Q: The target is the THUMP domain of a probable tRNA sulfurtransferase from Methanobrevibacter smithii: GECLENLNKVFGVVSYSPAVSTYGNYEDIEKTLGEYVDNLVDDGFIGKDTRFAIKCRRVGNHDFTSQEMAAFCGSVVVKKVGCPVDLTNPELKIYVEVRDDEAFIYHEK

The starting nanobody is: QLQLVESGGGLVQAGGSMRLSCAASRNIRYYWMGWHRQAPGKQRELVAKIFKDSITYADSVKGRFTISRDNTKNTVYLQMNSLKVEDTAVYYCAAEDIFTLETYWGQGTQVTVSS

A: Every structure and binding outcome here comes from computation rather than experiment.

Q: Numbering each chain sequentially, what happens to binding with Y30->R in the binder's CDR1?

A: The starting design has no reliable placement on the target, so Y30's partners are unknown. Predicted binding is roughly unchanged, and the start remains the best design so far. Exchanging a ring for a long, charged side chain leaves the placement unsettled.

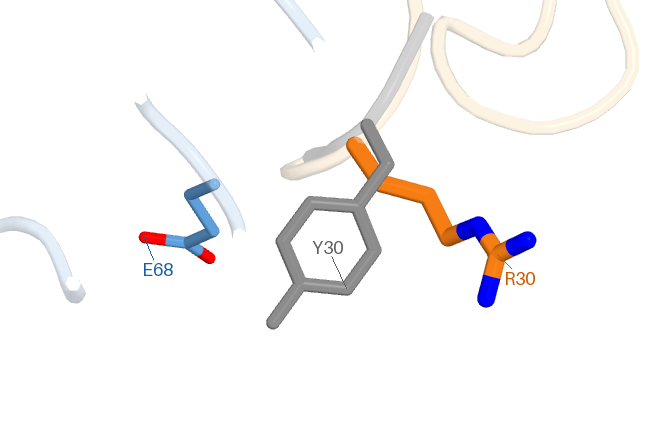
Y30->R is shown with target E68, the old side chain in gray, the new in orange and target residues in blue. The close-ups each come from a single predicted structure, whose polar contacts are dashed; the description keeps to bonds found in a majority of the models.

Q: Take F99->M in CDR3. Would a colleague be justified in expecting poorer binding?

A: F99's contacts are uncertain too. Yes, predicted binding weakens. Flexible methionine may be a poor substitute for a flat ring.

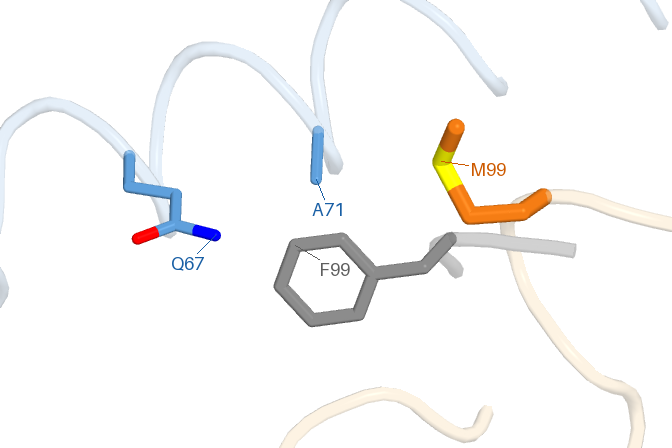
F99->M is shown with target Q67 and A71.

Q: Is L101->P in CDR3 bad news for binding?

A: L101 has no established partners. Yes, modelled binding suffers. Proline restricts the backbone and could distort the loop.

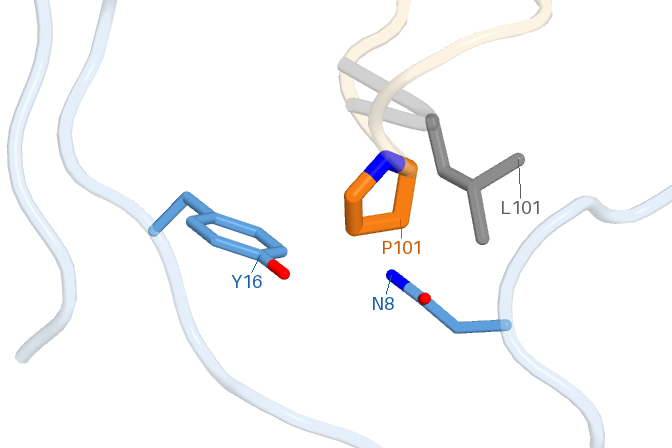
L101->P is shown with target N8 and Y16, the old binder overlaid on the new pose.

Q: If D53->T and S54->R in CDR2 were the only differences, would binding stay the same?

A: Neither original residue can be placed. No, it is predicted to decrease. The loop becomes more positive, but neither substitution can be blamed alone.

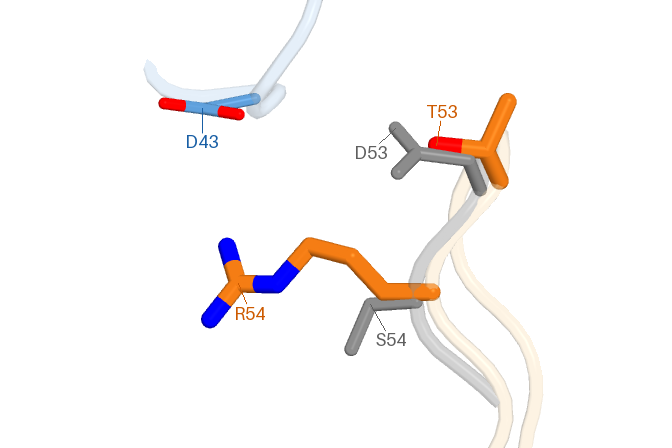
D53->T and S54->R are shown with target D43, the old binder overlaid on the new pose.

Q: What happens with F51->I and D53->Y, both in CDR2?

A: Their original contacts are unresolved. Predicted binding gets weaker. One ring is lost and another replaces a charge, with no dependable structure to say which matters.

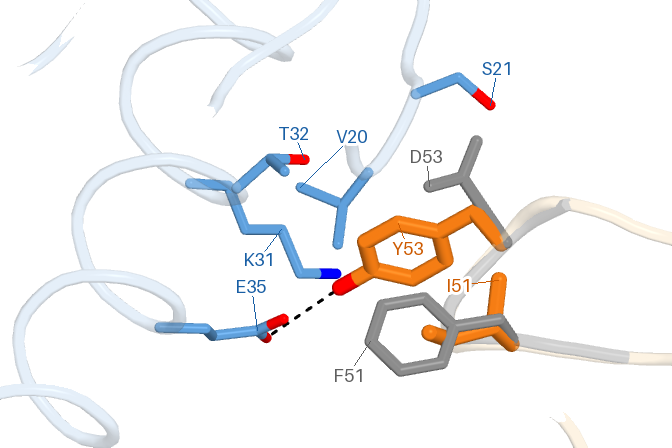
F51->I and D53->Y are shown with target V20, S21, K31, T32 and E35, the old binder overlaid on the new pose.

Q: Consider L101->H. Does it bind more poorly than the best design so far?

A: The leucine's surroundings remain unknown. Yes, the prediction is poorer. A polar ring may not suit this position.

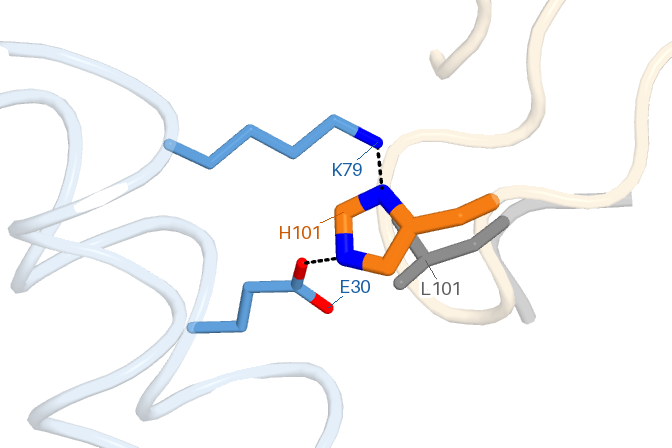
L101->H is shown with target E30 and K79, the old binder overlaid on the new pose.

Q: Does I98->H in CDR3 hurt?

A: I98 has no trustworthy contacts. Yes, computed binding suffers, perhaps because histidine is wider than isoleucine.

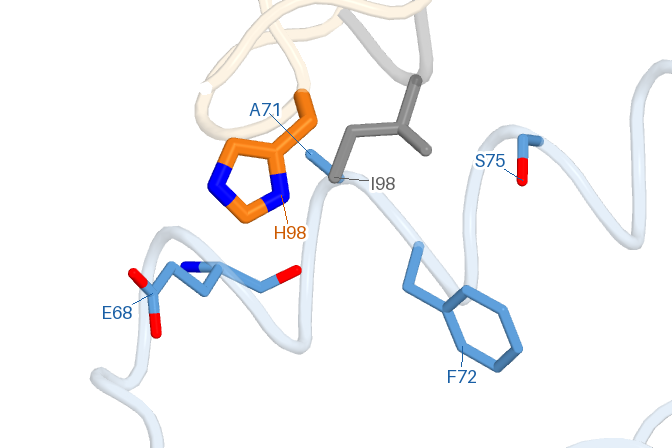
I98->H is shown with target E68, A71, F72 and S75.

Q: With R29->Q in CDR1 and F99->L, would binding hold steady?

A: What either residue touches is unclear. No, it is expected to fall. A charge and an aromatic ring disappear together, so their effects cannot be separated.

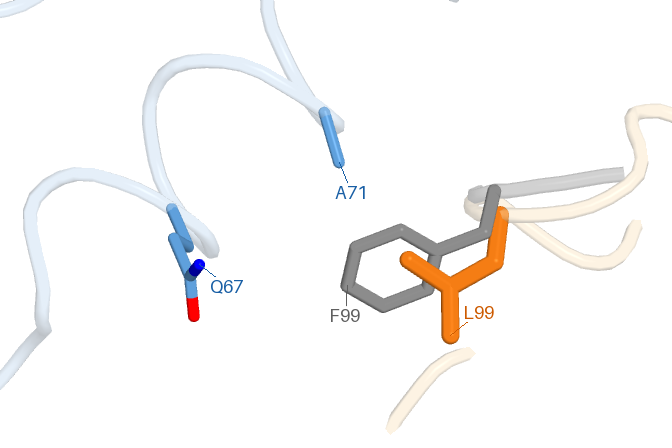
F99->L is shown with target Q67 and A71.

Q: What does S54->K do?

A: S54 cannot be located against the target. Predicted binding weakens. Lysine adds length and charge, but no reliable contacts explain the loss.

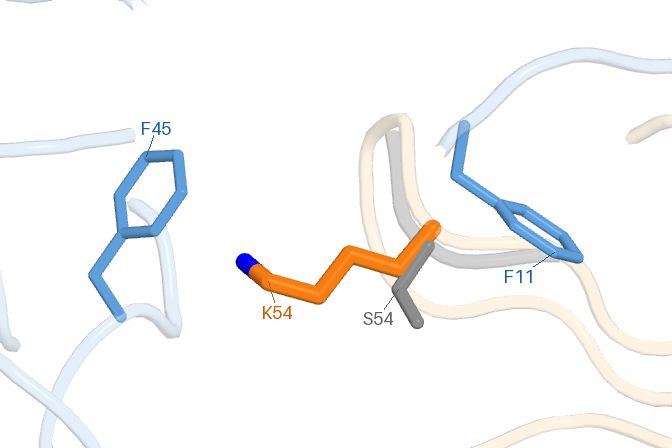
S54->K is shown with target F11 and F45, the old binder overlaid on the new pose.

Q: For R29->K, is it fair to expect poorer binding?

A: R29's partners are undetermined. No, modelled binding is comparable, possibly because the positive charge survives. The substitution is not kept.

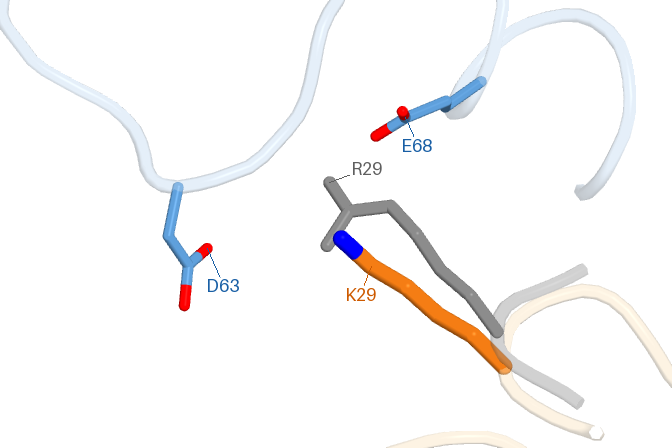
R29->K is shown with target D63 and E68.

Q: Is S54->Q bad news?

A: The serine still has no clear partner. Yes, predicted binding suffers. Glutamine is neutral, so size may matter here apart from charge.

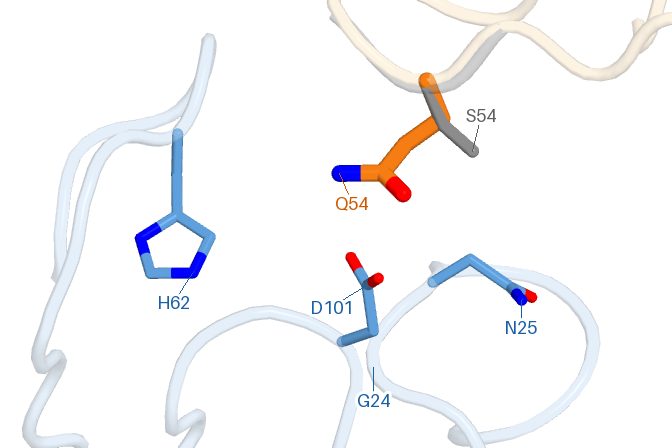
S54->Q is shown with target G24, N25, H62 and D101, the old binder overlaid on the new pose.

Q: Would S54->H alone leave binding the same?

A: It replaces that same unplaced serine. No, computed binding decreases, again suggesting limited room.

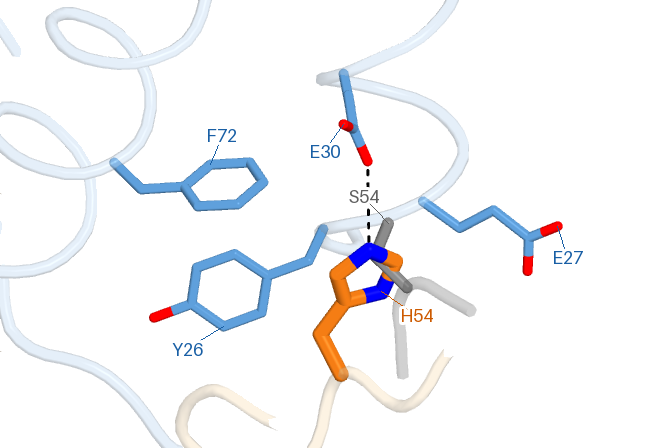
S54->H is shown with target Y26, E27, E30 and F72.

Q: What happens if we go with F51->Y?

A: F51's neighbours are uncertain. Predicted binding gets weaker. The added hydroxyl might be costly to bury, though the pose is too doubtful to tell.

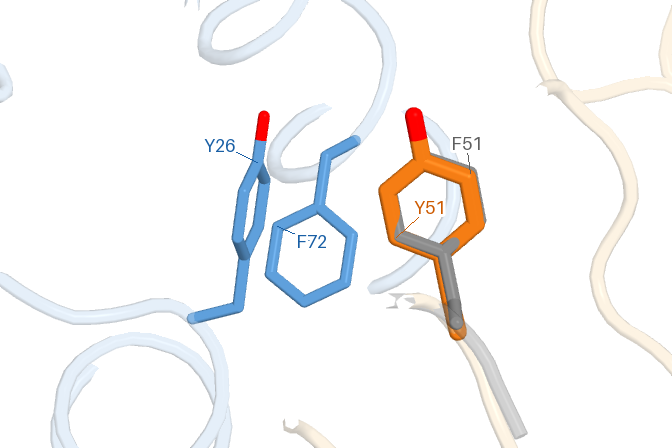
F51->Y is shown with target Y26 and F72.

Q: And Y30->N? Does it bind more poorly than the best design so far?

A: That is still the starting design, where Y30 has no defined contacts. No, it is predicted to bind far more strongly, and Y30->N is carried forward. The binder now takes a definite position, with N30 only grazing target E68. So light a contact hardly explains the gain. A short side chain may allow an approach that tyrosine and arginine both obstruct.

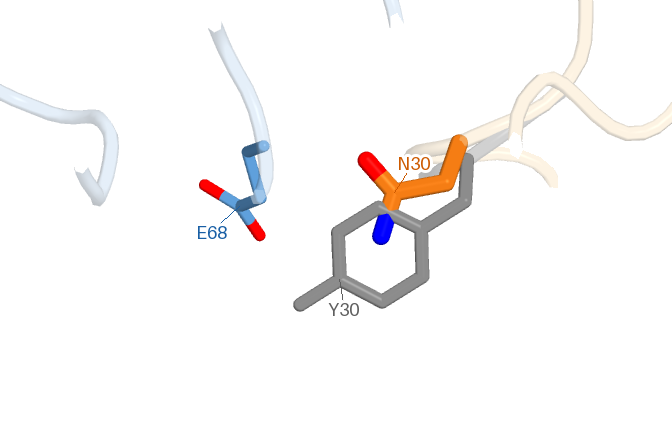
Y30->N is shown with target E68.

Q: Is adding F51->I and L101->K bad news?

A: Binder F51 now rests against target Y26 and F72, and binder L101 against target S75 and V78. Yes, predicted binding suffers greatly, and the placement becomes unreliable. Losing aromatic packing or putting a charge beside valine could each contribute, but this trial cannot distinguish them.

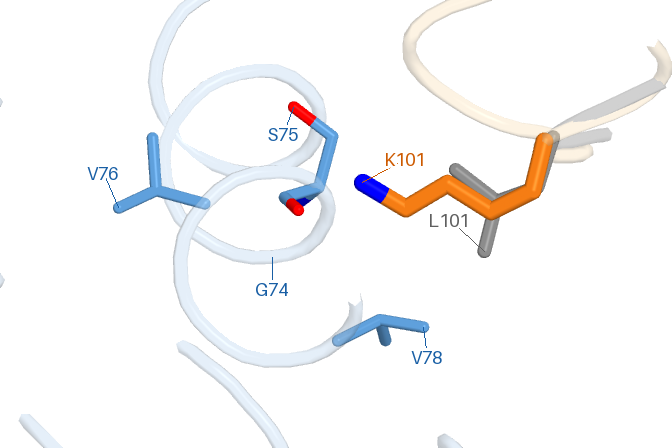
L101->K is shown with target G74, S75, V76 and V78, the variant overlaid on the earlier design's pose.

Q: If F51->V were the only difference, would binding remain the same?

A: It removes the ring lying against target Y26 and F72. No, modelled binding drops sharply, leaving no dependable pose. Valine is probably too short to supply the broad surface those two rings pack against.

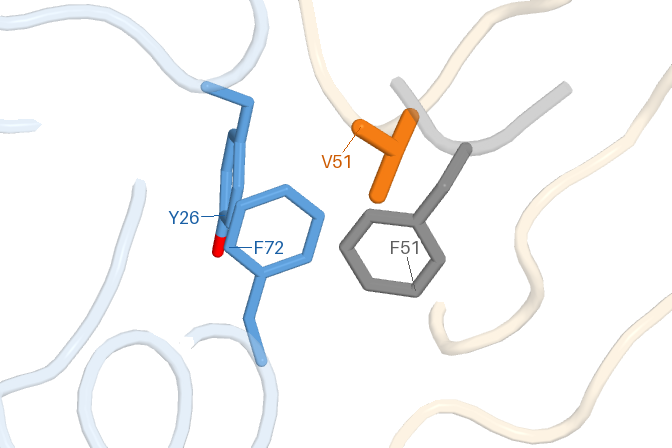
F51->V is shown with target Y26 and F72.

Q: What happens with S54->A?

A: Binder S54 touches target E27 and hydrogen-bonds to target E30. Predicted binding improves, so A54 joins N30 in the best design so far. Alanine gives up the hydrogen bond and settles against target Y26. A methyl group on that ring may be worth more than a bond competing with water, and it avoids the bulk of the earlier replacements.

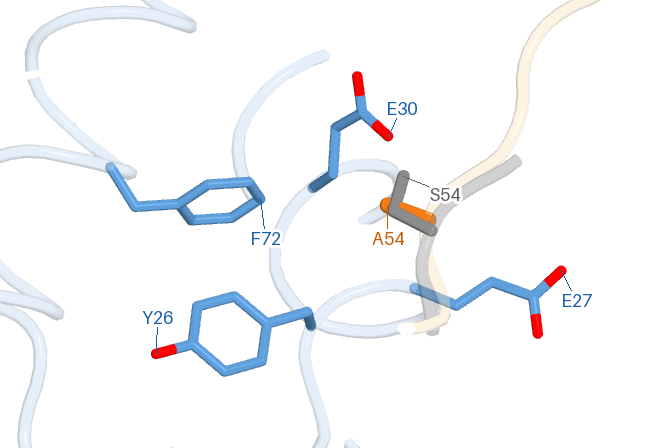
S54->A is shown with target Y26, E27, E30 and F72.

Q: Take I98->F. Would you agree with a colleague who expects poorer binding?

A: Binder I98 sits against target A71 and F72. Yes, predicted binding is far poorer, and the pose is no longer trustworthy. As with histidine, a ring probably crowds this helix face.

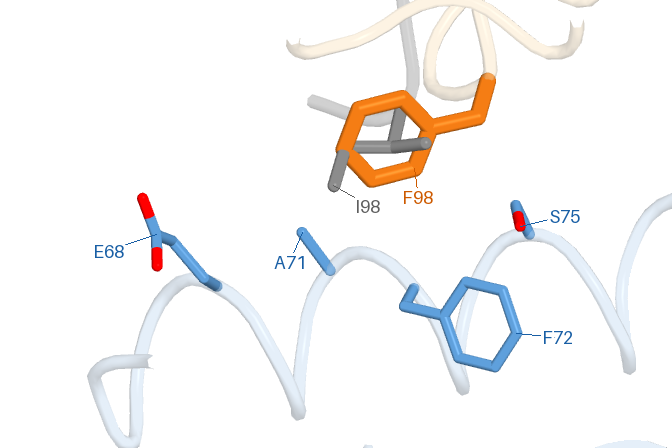
I98->F is shown with target E68, A71, F72 and S75.

Q: Do K52->R in CDR2 and I98->T together hurt binding?

A: Binder K52 leans on target Y26, and binder I98 on target A71 and F72. No, predicted binding rises, and both are kept. R52 retains its contact and adds a salt bridge to target E68, while T98 retains both of its partners and adds target S75. Arginine's reach and threonine's compact, polar shape are plausible reasons, but neither substitution is tested alone.

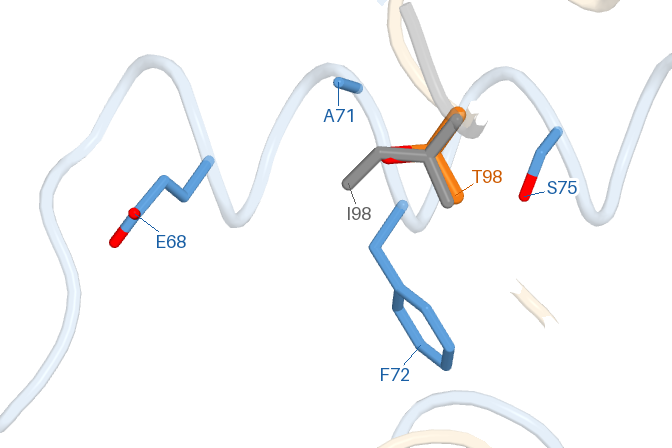
I98->T is shown with target E68, A71, F72 and S75.

Q: Which design is best overall?

A: It carries Y30->N, K52->R, S54->A and I98->T, and is predicted to bind far better than the start, with a confidently modelled interface: QLQLVESGGGLVQAGGSMRLSCAASRNIRNYWMGWHRQAPGKQRELVAKIFRDAITYADSVKGRFTISRDNTKNTVYLQMNSLKVEDTAVYYCAAEDTFTLETYWGQGTQVTVSS

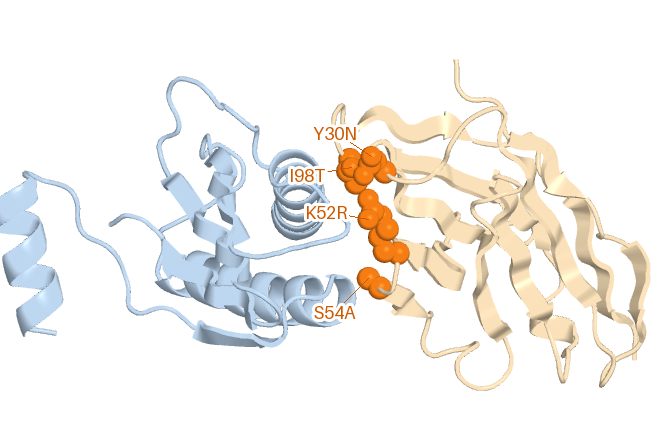
The whole final complex is shown with the target pale blue, the binder pale orange and side chains that differ from the start as orange spheres.

Q: What does this target want from a binder?

A: The predictions favor close packing on a mostly helical patch around target Y26 and F72. Binder F51 meets both rings and fares best as phenylalanine. Small side chains fit nearby, with binder A54 on target Y26 and E27, and binder T98 on target A71, F72 and S75. Binder F99 covers target Q67, E68 and A71, and binder L101 covers target S75 and V78. Binder W32, never varied, lies against target E30, F72 and K79 and hydrogen-bonds to target S75.

Complementary polar groups surround that packing. In the final model, target E68 forms a hydrogen bond with binder N30 and salt bridges with binder R29 and R52. Binder K49 pairs with target E30, and binder E96 with target K79, though no trial tests those pairs.

Above all, the predictions favor a short polar residue at binder position 30. They disfavor bulk at 54, rings at 98, valine or tyrosine at 51, methionine at 99, and proline or histidine at 101.